# Mutations at the interface of a nanobody and a helix-turn-helix protein

## The starting design

The target is a helix-turn-helix domain-containing protein, or possibly a single domain of it, and the binder is a 126-residue nanobody (VHH).

Target sequence: MSEELAIARRAVQLYAETHPRPVHVTQTQAAEMLGITARTVHTLVRTGKLKLNGLGRIPIAQIDELIAARNA

Starting nanobody: EVQLLESGGGLVQAGDSLRLSCAASGRTRRTLFMGWFRQAPGKEREFVAAILWEFDIPYYADSVKGRFTISRDNAKNTVYLQMNSLKPEDTAIYYCAAQRYGAGGEPEEPEKYAYWGQGTQVTVSS

Predicted complex (target, then binder):
Amino acid sequence: MSEELAIARRAVQLYAETHPRPVHVTQTQAAEMLGITARTVHTLVRTGKLKLNGLGRIPIAQIDELIAARNA
Amino acid sequence: EVQLLESGGGLVQAGDSLRLSCAASGRTRRTLFMGWFRQAPGKEREFVAAILWEFDIPYYADSVKGRFTISRDNAKNTVYLQMNSLKPEDTAIYYCAAQRYGAGGEPEEPEKYAYWGQGTQVTVSS
Repeated sequence: MSEELAIARRAVQLYAETHPRPVHVTQTQAAEMLGITARTVHTLVRTGKLKLNGLGRIPIAQIDELIAARNA
Repeated sequence: EVQLLESGGGLVQAGDSLRLSCAASGRTRRTLFMGWFRQAPGKEREFVAAILWEFDIPYYADSVKGRFTISRDNAKNTVYLQMNSLKPEDTAIYYCAAQRYGAGGEPEEPEKYAYWGQGTQVTVSS
């Protein structure tokens, strides 16, 4: 493992340990997490397959449910 | 990985209907889009229709909207293309294709589809 990769891994680990997961995410963040395009996320919101909260963001639990279902 | 097997092609008259099927096997749970492209002689391959598999959301090329219907049977891992009001311009080899999660593609982008069937010929005579 290269030194740069090891440093990056440690930085991600430290960040995760000191920064709680967000309660909700933007549509762009959801696209990155789901491995799809922002256009596809927009379609999922428009069709009611993903729901926005009162702040116009996607509660992270919905993302977790989709990832879990994909792996089931 | 994923294997795709098309069926249902043939020779029909203008105005007729035809139904294509594509059965998927292998590791199908990671399928994002599944759908159809076509290629006529001397032309580039073009998008026809796709379905966002997990959510059953269809997408169509403008040239086939209102005439073609894509659907899926999740239990059979099969996508269907119902082609109504066929025209001679619909004559082509029709390919089933699948795009995985993570490819980062739109439904109409053939370069984002990793899995392709062998193709089935549809010929519409005037």

Residues are numbered sequentially along each chain, not by an antibody numbering scheme. All structures and changes in binding described here are computed, and none has been measured in the laboratory.

The nanobody engages the target with all three CDR loops. In CDR1, R29 hydrogen-bonds to the backbone of target A72, and L32 rests on target I36. CDR2 supplies a hydrophobic face: L52 lies against target T40 and L44, F55 against L44, K49 and L66, and I57 against T43 and T47.

In CDR3, Y101 packs on target I36 and R70, and G102 forms a backbone-to-backbone hydrogen bond with target G35. Binder E106 hydrogen-bonds to target T37, and both E106 and E108 form salt bridges with target R39, which binder P107 also touches. Each variant is made from the best design so far, called the incumbent, and is compared with it.

## CDR2 and its neighboring loops

The first variant changes E to Q at position 54, a CDR2 residue that only grazes target L66. After this mutation, the binder is predicted to bind more tightly. Q54 hydrogen-bonds to the backbone of L66 and packs against target R70. A glutamine amide can donate a hydrogen bond to a backbone carbonyl, which a charged glutamate cannot, and this probably accounts for the gain. The variant becomes the incumbent.

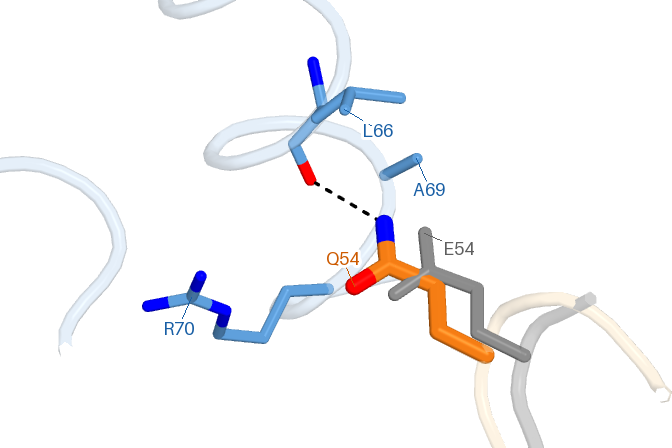
E to Q at position 54 beside target L66, A69 and R70, with the old side chain in gray, the new one in orange and target residues in blue. Only one of the repeated predictions is pictured each time, with dashes for its possible hydrogen bonds; the text follows the consensus of the predictions, so the two can differ.

The next variant combines R to Y at position 29 with F to S at position 55. In the incumbent, R29 lightly brushes target R70, N71 and A72, while F55 sits against target L44, K49 and L66. The pair makes predicted binding much weaker. The pose shifts: Y29 just reaches target A69, and S55 touches T47 and K49 but neither leucine. Binder L52 moves from target T40 to T43 and L44, L32 picks up T40, and Y101 leaves R70. Losing the ring that covers the leucines is a plausible cause, although the two mutations cannot be separated here. Neither is kept.

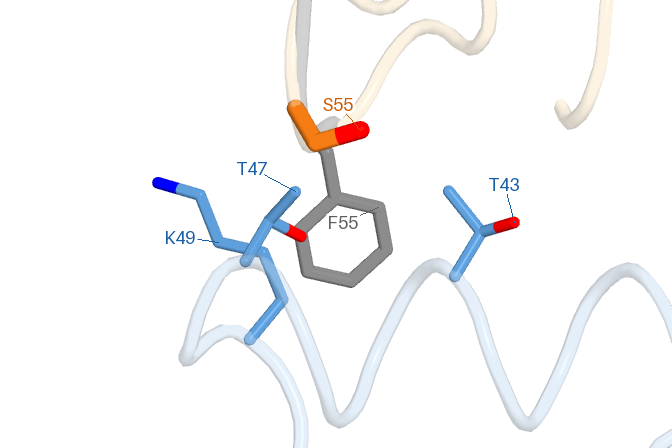
F to S at position 55 with target T43, T47 and K49, the old binder superimposed on the new pose.

Two CDR3 mutations follow together: Y to S at position 101, whose ring lies on target I36 and R70, and G to T at position 104, which makes only glancing contact with target T37. On evaluation, this binder is predicted to bind far more weakly than the incumbent. S101 still touches R70 but no longer I36, while T104 packs on I36 and T37. The threonine may be a poor substitute for the lost aromatic surface, or may be harmful in itself. Both mutations are dropped.

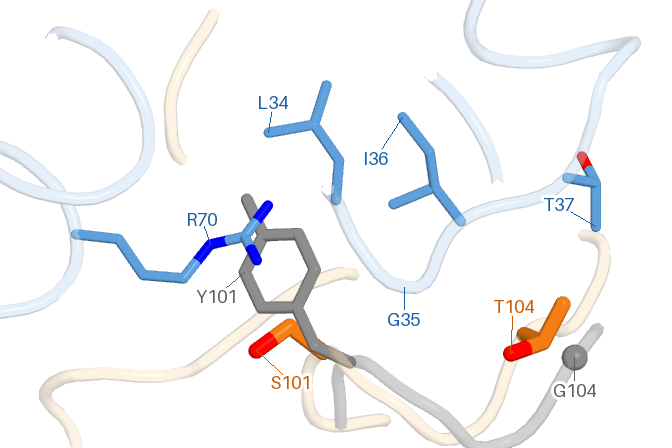
Y to S at position 101 and G to T at position 104, with target L34, G35, I36, T37 and R70.

A single mutation, F to I at position 55, replaces the ring on target L44, K49 and L66 with a branched aliphatic group. With it, the binder is expected to bind the target far less avidly. I55 touches L44, T47 and K49 but falls short of L66. Elsewhere, binder R29 gains contact with target A69 and R70, and Y59 with R39, while L52 loses T40 and Y101 loses R70. Hydrophobicity alone appears insufficient, perhaps because the shorter side chain cannot span both leucines. F55 stays.

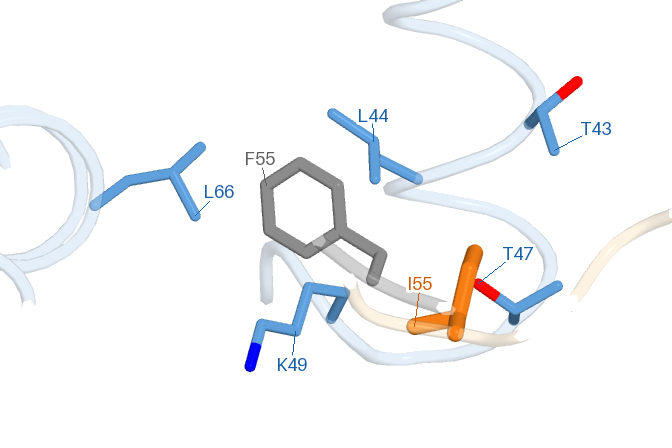
F to I at position 55, with target T43, L44, T47, K49 and L66.

In CDR1, R to Y at position 30 replaces an arginine that lies against target R70, positive charge beside positive charge. Predicted affinity after this mutation is about the same. Y30 makes only a faint contact with target N71. Any relief from charge repulsion may be offset by the lost packing on R70, and the incumbent stands.

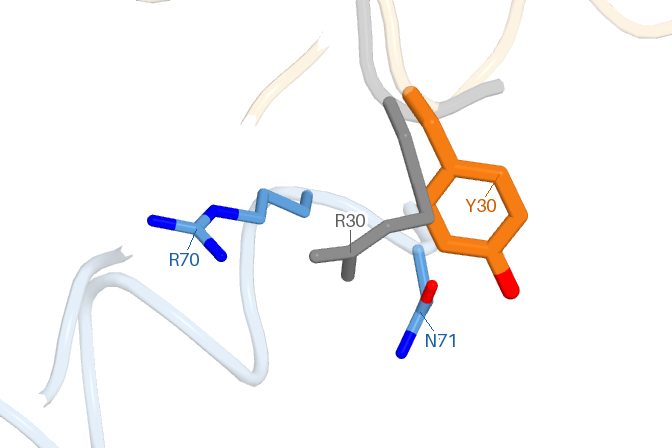
R to Y at position 30, with target R70 and N71.

The next mutation is F to L at position 55, again at the ring that meets target L44, K49 and L66. It is predicted to destabilize the complex greatly. The variant has no reliable pose, so no new contacts can be assigned. Leucine is nonpolar but lacks the broad, flat face of phenylalanine, which this patch may require. The mutation is discarded.

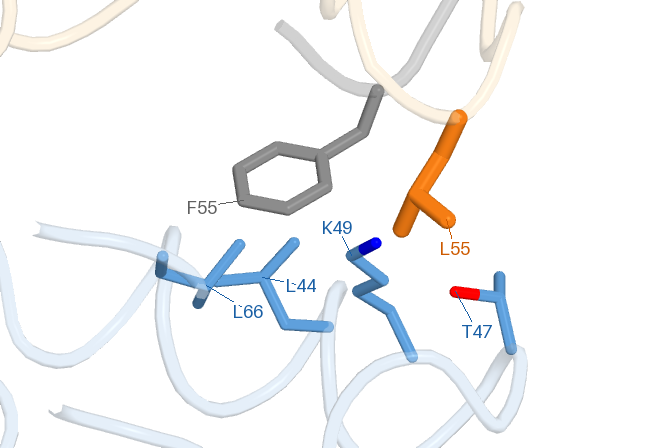
F to L at position 55, with target L44, T47, K49 and L66.

## The base of CDR3 and the CDR2 face

R to E at position 100 reverses the charge of a CDR3 residue that has no steady contact with the target. After this mutation, the binder is predicted to hold the target more tightly. E100 makes no steady contact either, so direct interactions do not explain the result. A more negative loop might suit a site bearing target R39 and R70, or the loop's shape might change subtly, but both ideas are conjecture. E100 joins Q54 in the incumbent.

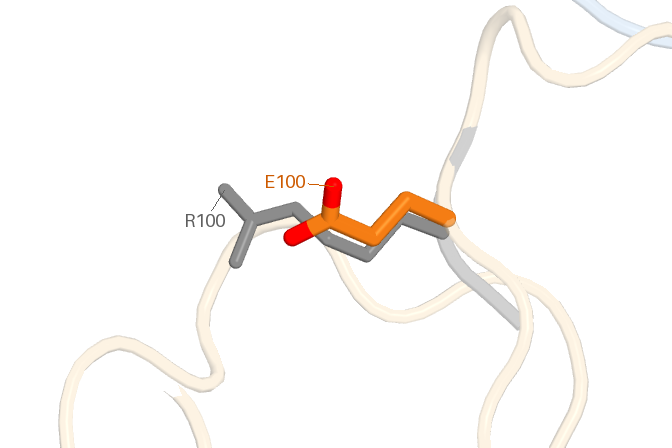
R to E at position 100, with no target residue near enough to be drawn.

The following variant pairs L to P at position 52 with Y to D at position 101. L52 rests on target T40, and Y101 on target I36 and R70. Together the mutations make predicted binding much weaker, and the model cannot place the binder with confidence. Proline may distort the CDR2 backbone, and aspartate puts a charge where a ring covered the nonpolar I36. Either could be responsible, and neither is retained.

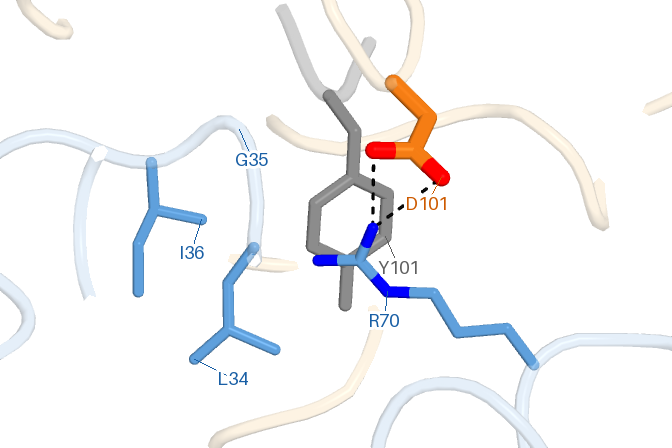
Y to D at position 101, with target L34, G35, I36 and R70.

I to Y at position 57 enlarges a CDR2 side chain that lies on target T43 and T47. This binder is computed to bind more weakly than the incumbent. Y57 touches the same threonines, so its extra bulk brings no new partner. The contacts give no clear cause, although a compact side chain may fit this helical surface better. I57 stays.

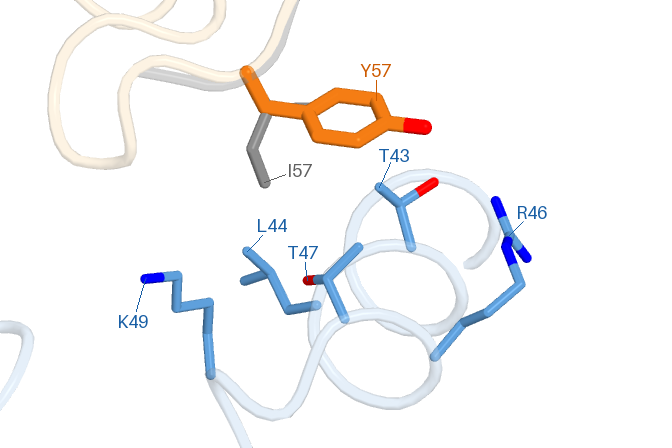
I to Y at position 57, with target T43, L44, R46, T47 and K49.

F to L at position 55 is then made on the incumbent that carries E100, where the ring still contacts target L44, K49 and L66. With this mutation, the binder is expected to bind far less avidly. Once more no dependable pose emerges. The more favorable background apparently does not make up for the missing ring, and the incumbent is unchanged.

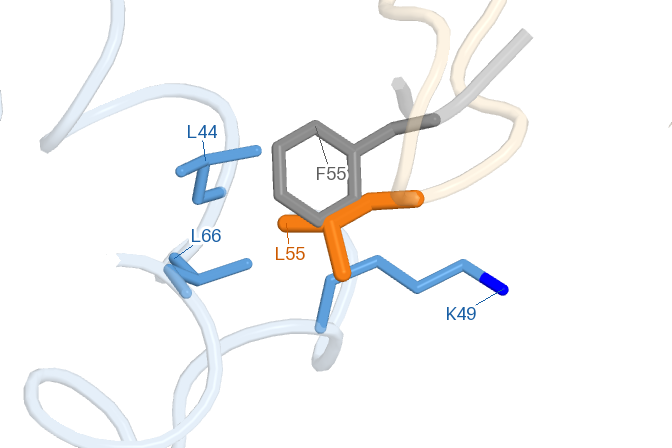
F to L at position 55, with target L44, K49 and L66.

F to Y at position 55 adds only a hydroxyl group to the ring that packs on target L44, K49 and L66. Predicted affinity after this mutation is sharply reduced. Y55 keeps the same partners, so the contacts alone do not account for the drop. The hydroxyl may crowd the site or be costly to bury near the leucines. The position seems to need a ring that is entirely nonpolar, and F55 is retained.

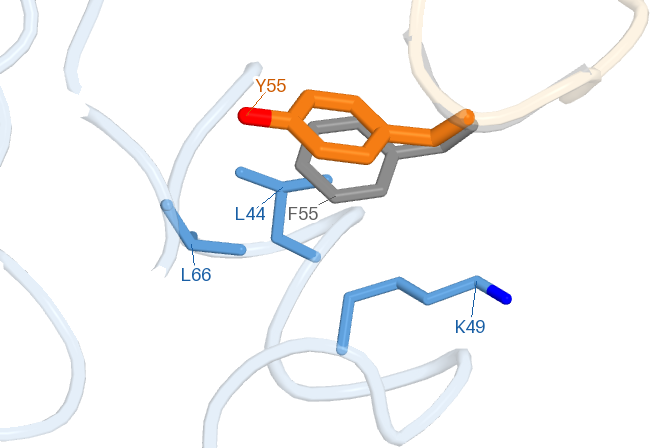
F to Y at position 55, with target L44, K49 and L66.

## Around the target's G35 loop and L44 patch

The next variant combines L to A at position 32 with G to F at position 104. L32 packs on target I36, whereas G104 scarcely reaches target T37. The combination is predicted to stabilize the complex. A32 has no steady target contact, and F104 spreads over target E32, G35 and I36. Binder Q54 and Y101 both gain hydrogen bonds to target R70, while I57 loses contact with T47.

The new ring may take over the covering of I36 as the smaller alanine frees space nearby. Neither mutation is tested alone, so the gain belongs to the pair. Both enter the incumbent.

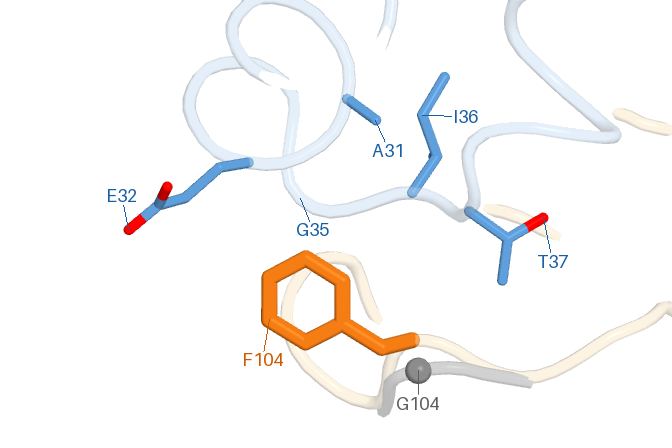
G to F at position 104, with target A31, E32, G35, I36 and T37.

G to R at position 102 alters the residue whose backbone hydrogen-bonds to that of target G35. After this mutation, the binder is predicted to bind far more loosely, and its position on the target becomes uncertain. Glycine permits close backbone approach and conformations that other residues disfavor, so a long, charged side chain could well disrupt the pairing. G102 stays.

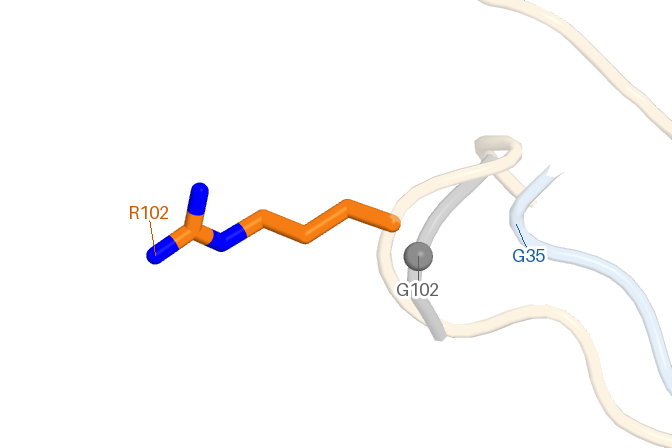
G to R at position 102 with target G35, the variant superimposed on the earlier design's pose.

Y to S at position 101 is now made alone. In the incumbent, the tyrosine packs on target I36 and R70 and also hydrogen-bonds to R70. The mutation makes predicted binding much weaker. S101 still forms a hydrogen bond to R70 but loses the packing on both residues. This suggests that the ring supplies much of the position's value, in keeping with the earlier variants carrying serine or aspartate here. Y101 is kept.

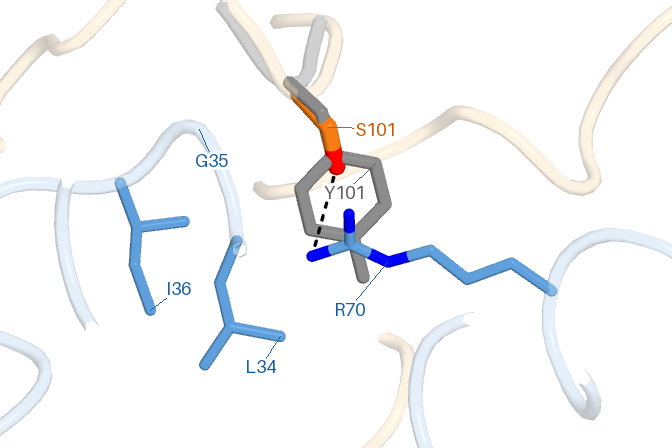
Y to S at position 101, with target L34, G35, I36 and R70.

E to W at position 106 replaces a glutamate that packs on target T37 and R39, hydrogen-bonding to the former and forming a salt bridge with the latter. This binder is expected to bind more weakly than the incumbent. W106 still packs on both residues, and binder R29 gains contact with target N71, but the hydrogen bond and salt bridge are gone. Charge and polarity probably matter more than bulk here, and E106 stays.

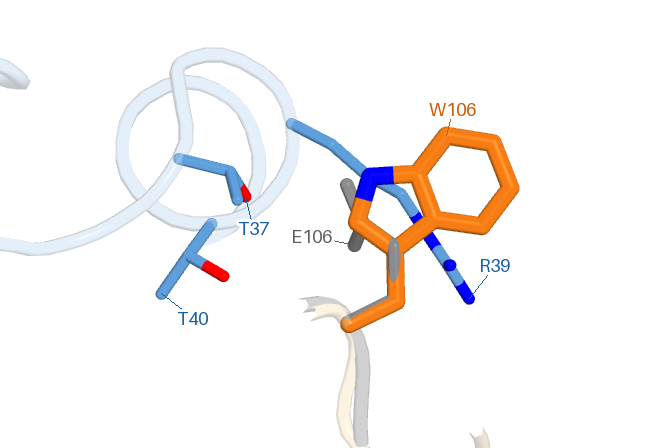
E to W at position 106, with target T37, R39 and T40.

F to N at position 55 puts a small amide in place of the ring on target L44, K49 and L66. With it, the binder is computed to bind the target far less avidly. No trustworthy pose is obtained. Asparagine offers neither the size nor the nonpolar surface that the other substitutions suggest this patch needs. The incumbent stands.

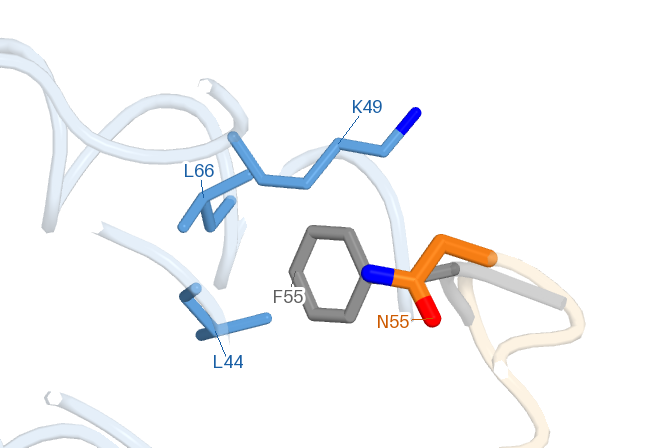
F to N at position 55 with target L44, K49 and L66, the variant superimposed on the earlier design's pose.

## The final design

The best design carries L to A at position 32, E to Q at position 54, R to E at position 100 and G to F at position 104. It is predicted to bind far better than the starting nanobody, and its interface is modelled with confidence.

Final nanobody: EVQLLESGGGLVQAGDSLRLSCAASGRTRRTAFMGWFRQAPGKEREFVAAILWQFDIPYYADSVKGRFTISRDNAKNTVYLQMNSLKPEDTAIYYCAAQEYGAFGEPEEPEKYAYWGQGTQVTVSS

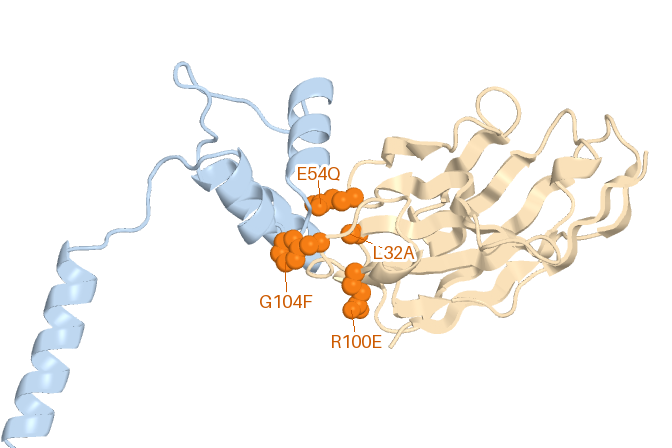
The whole final complex, with the target in pale blue, the binder in pale orange and the side chains that differ from the start as orange spheres.

## What the target wants from a binder

The predictions favor phenylalanine at binder position 55, against target L44, K49 and L66. Isoleucine, leucine, tyrosine and asparagine each fare far worse there, as does a double mutant containing serine. Nearby, they favor glutamine at 54, hydrogen-bonding to the target's L66 backbone and R70, and isoleucine over tyrosine at 57. L52 remains on target T40, its replacement having been tested only in a pair.

Around target I36, the predictions favor tyrosine at binder position 101 and glycine at 102, which pairs with the backbone of target G35. They also favor phenylalanine at 104 together with alanine at 32. Toward target T37 and R39, glutamate is preferred to tryptophan at 106, alongside the salt bridge from binder E108, which is not varied. Glutamate is also preferred to arginine at 100, for reasons the contacts do not reveal, while tyrosine at 30 makes little difference.

The changes to avoid, on these predictions, are replacing the ring at 55 or 101, putting a bulky side chain at 102, and trading the salt bridge at 106 for packing alone.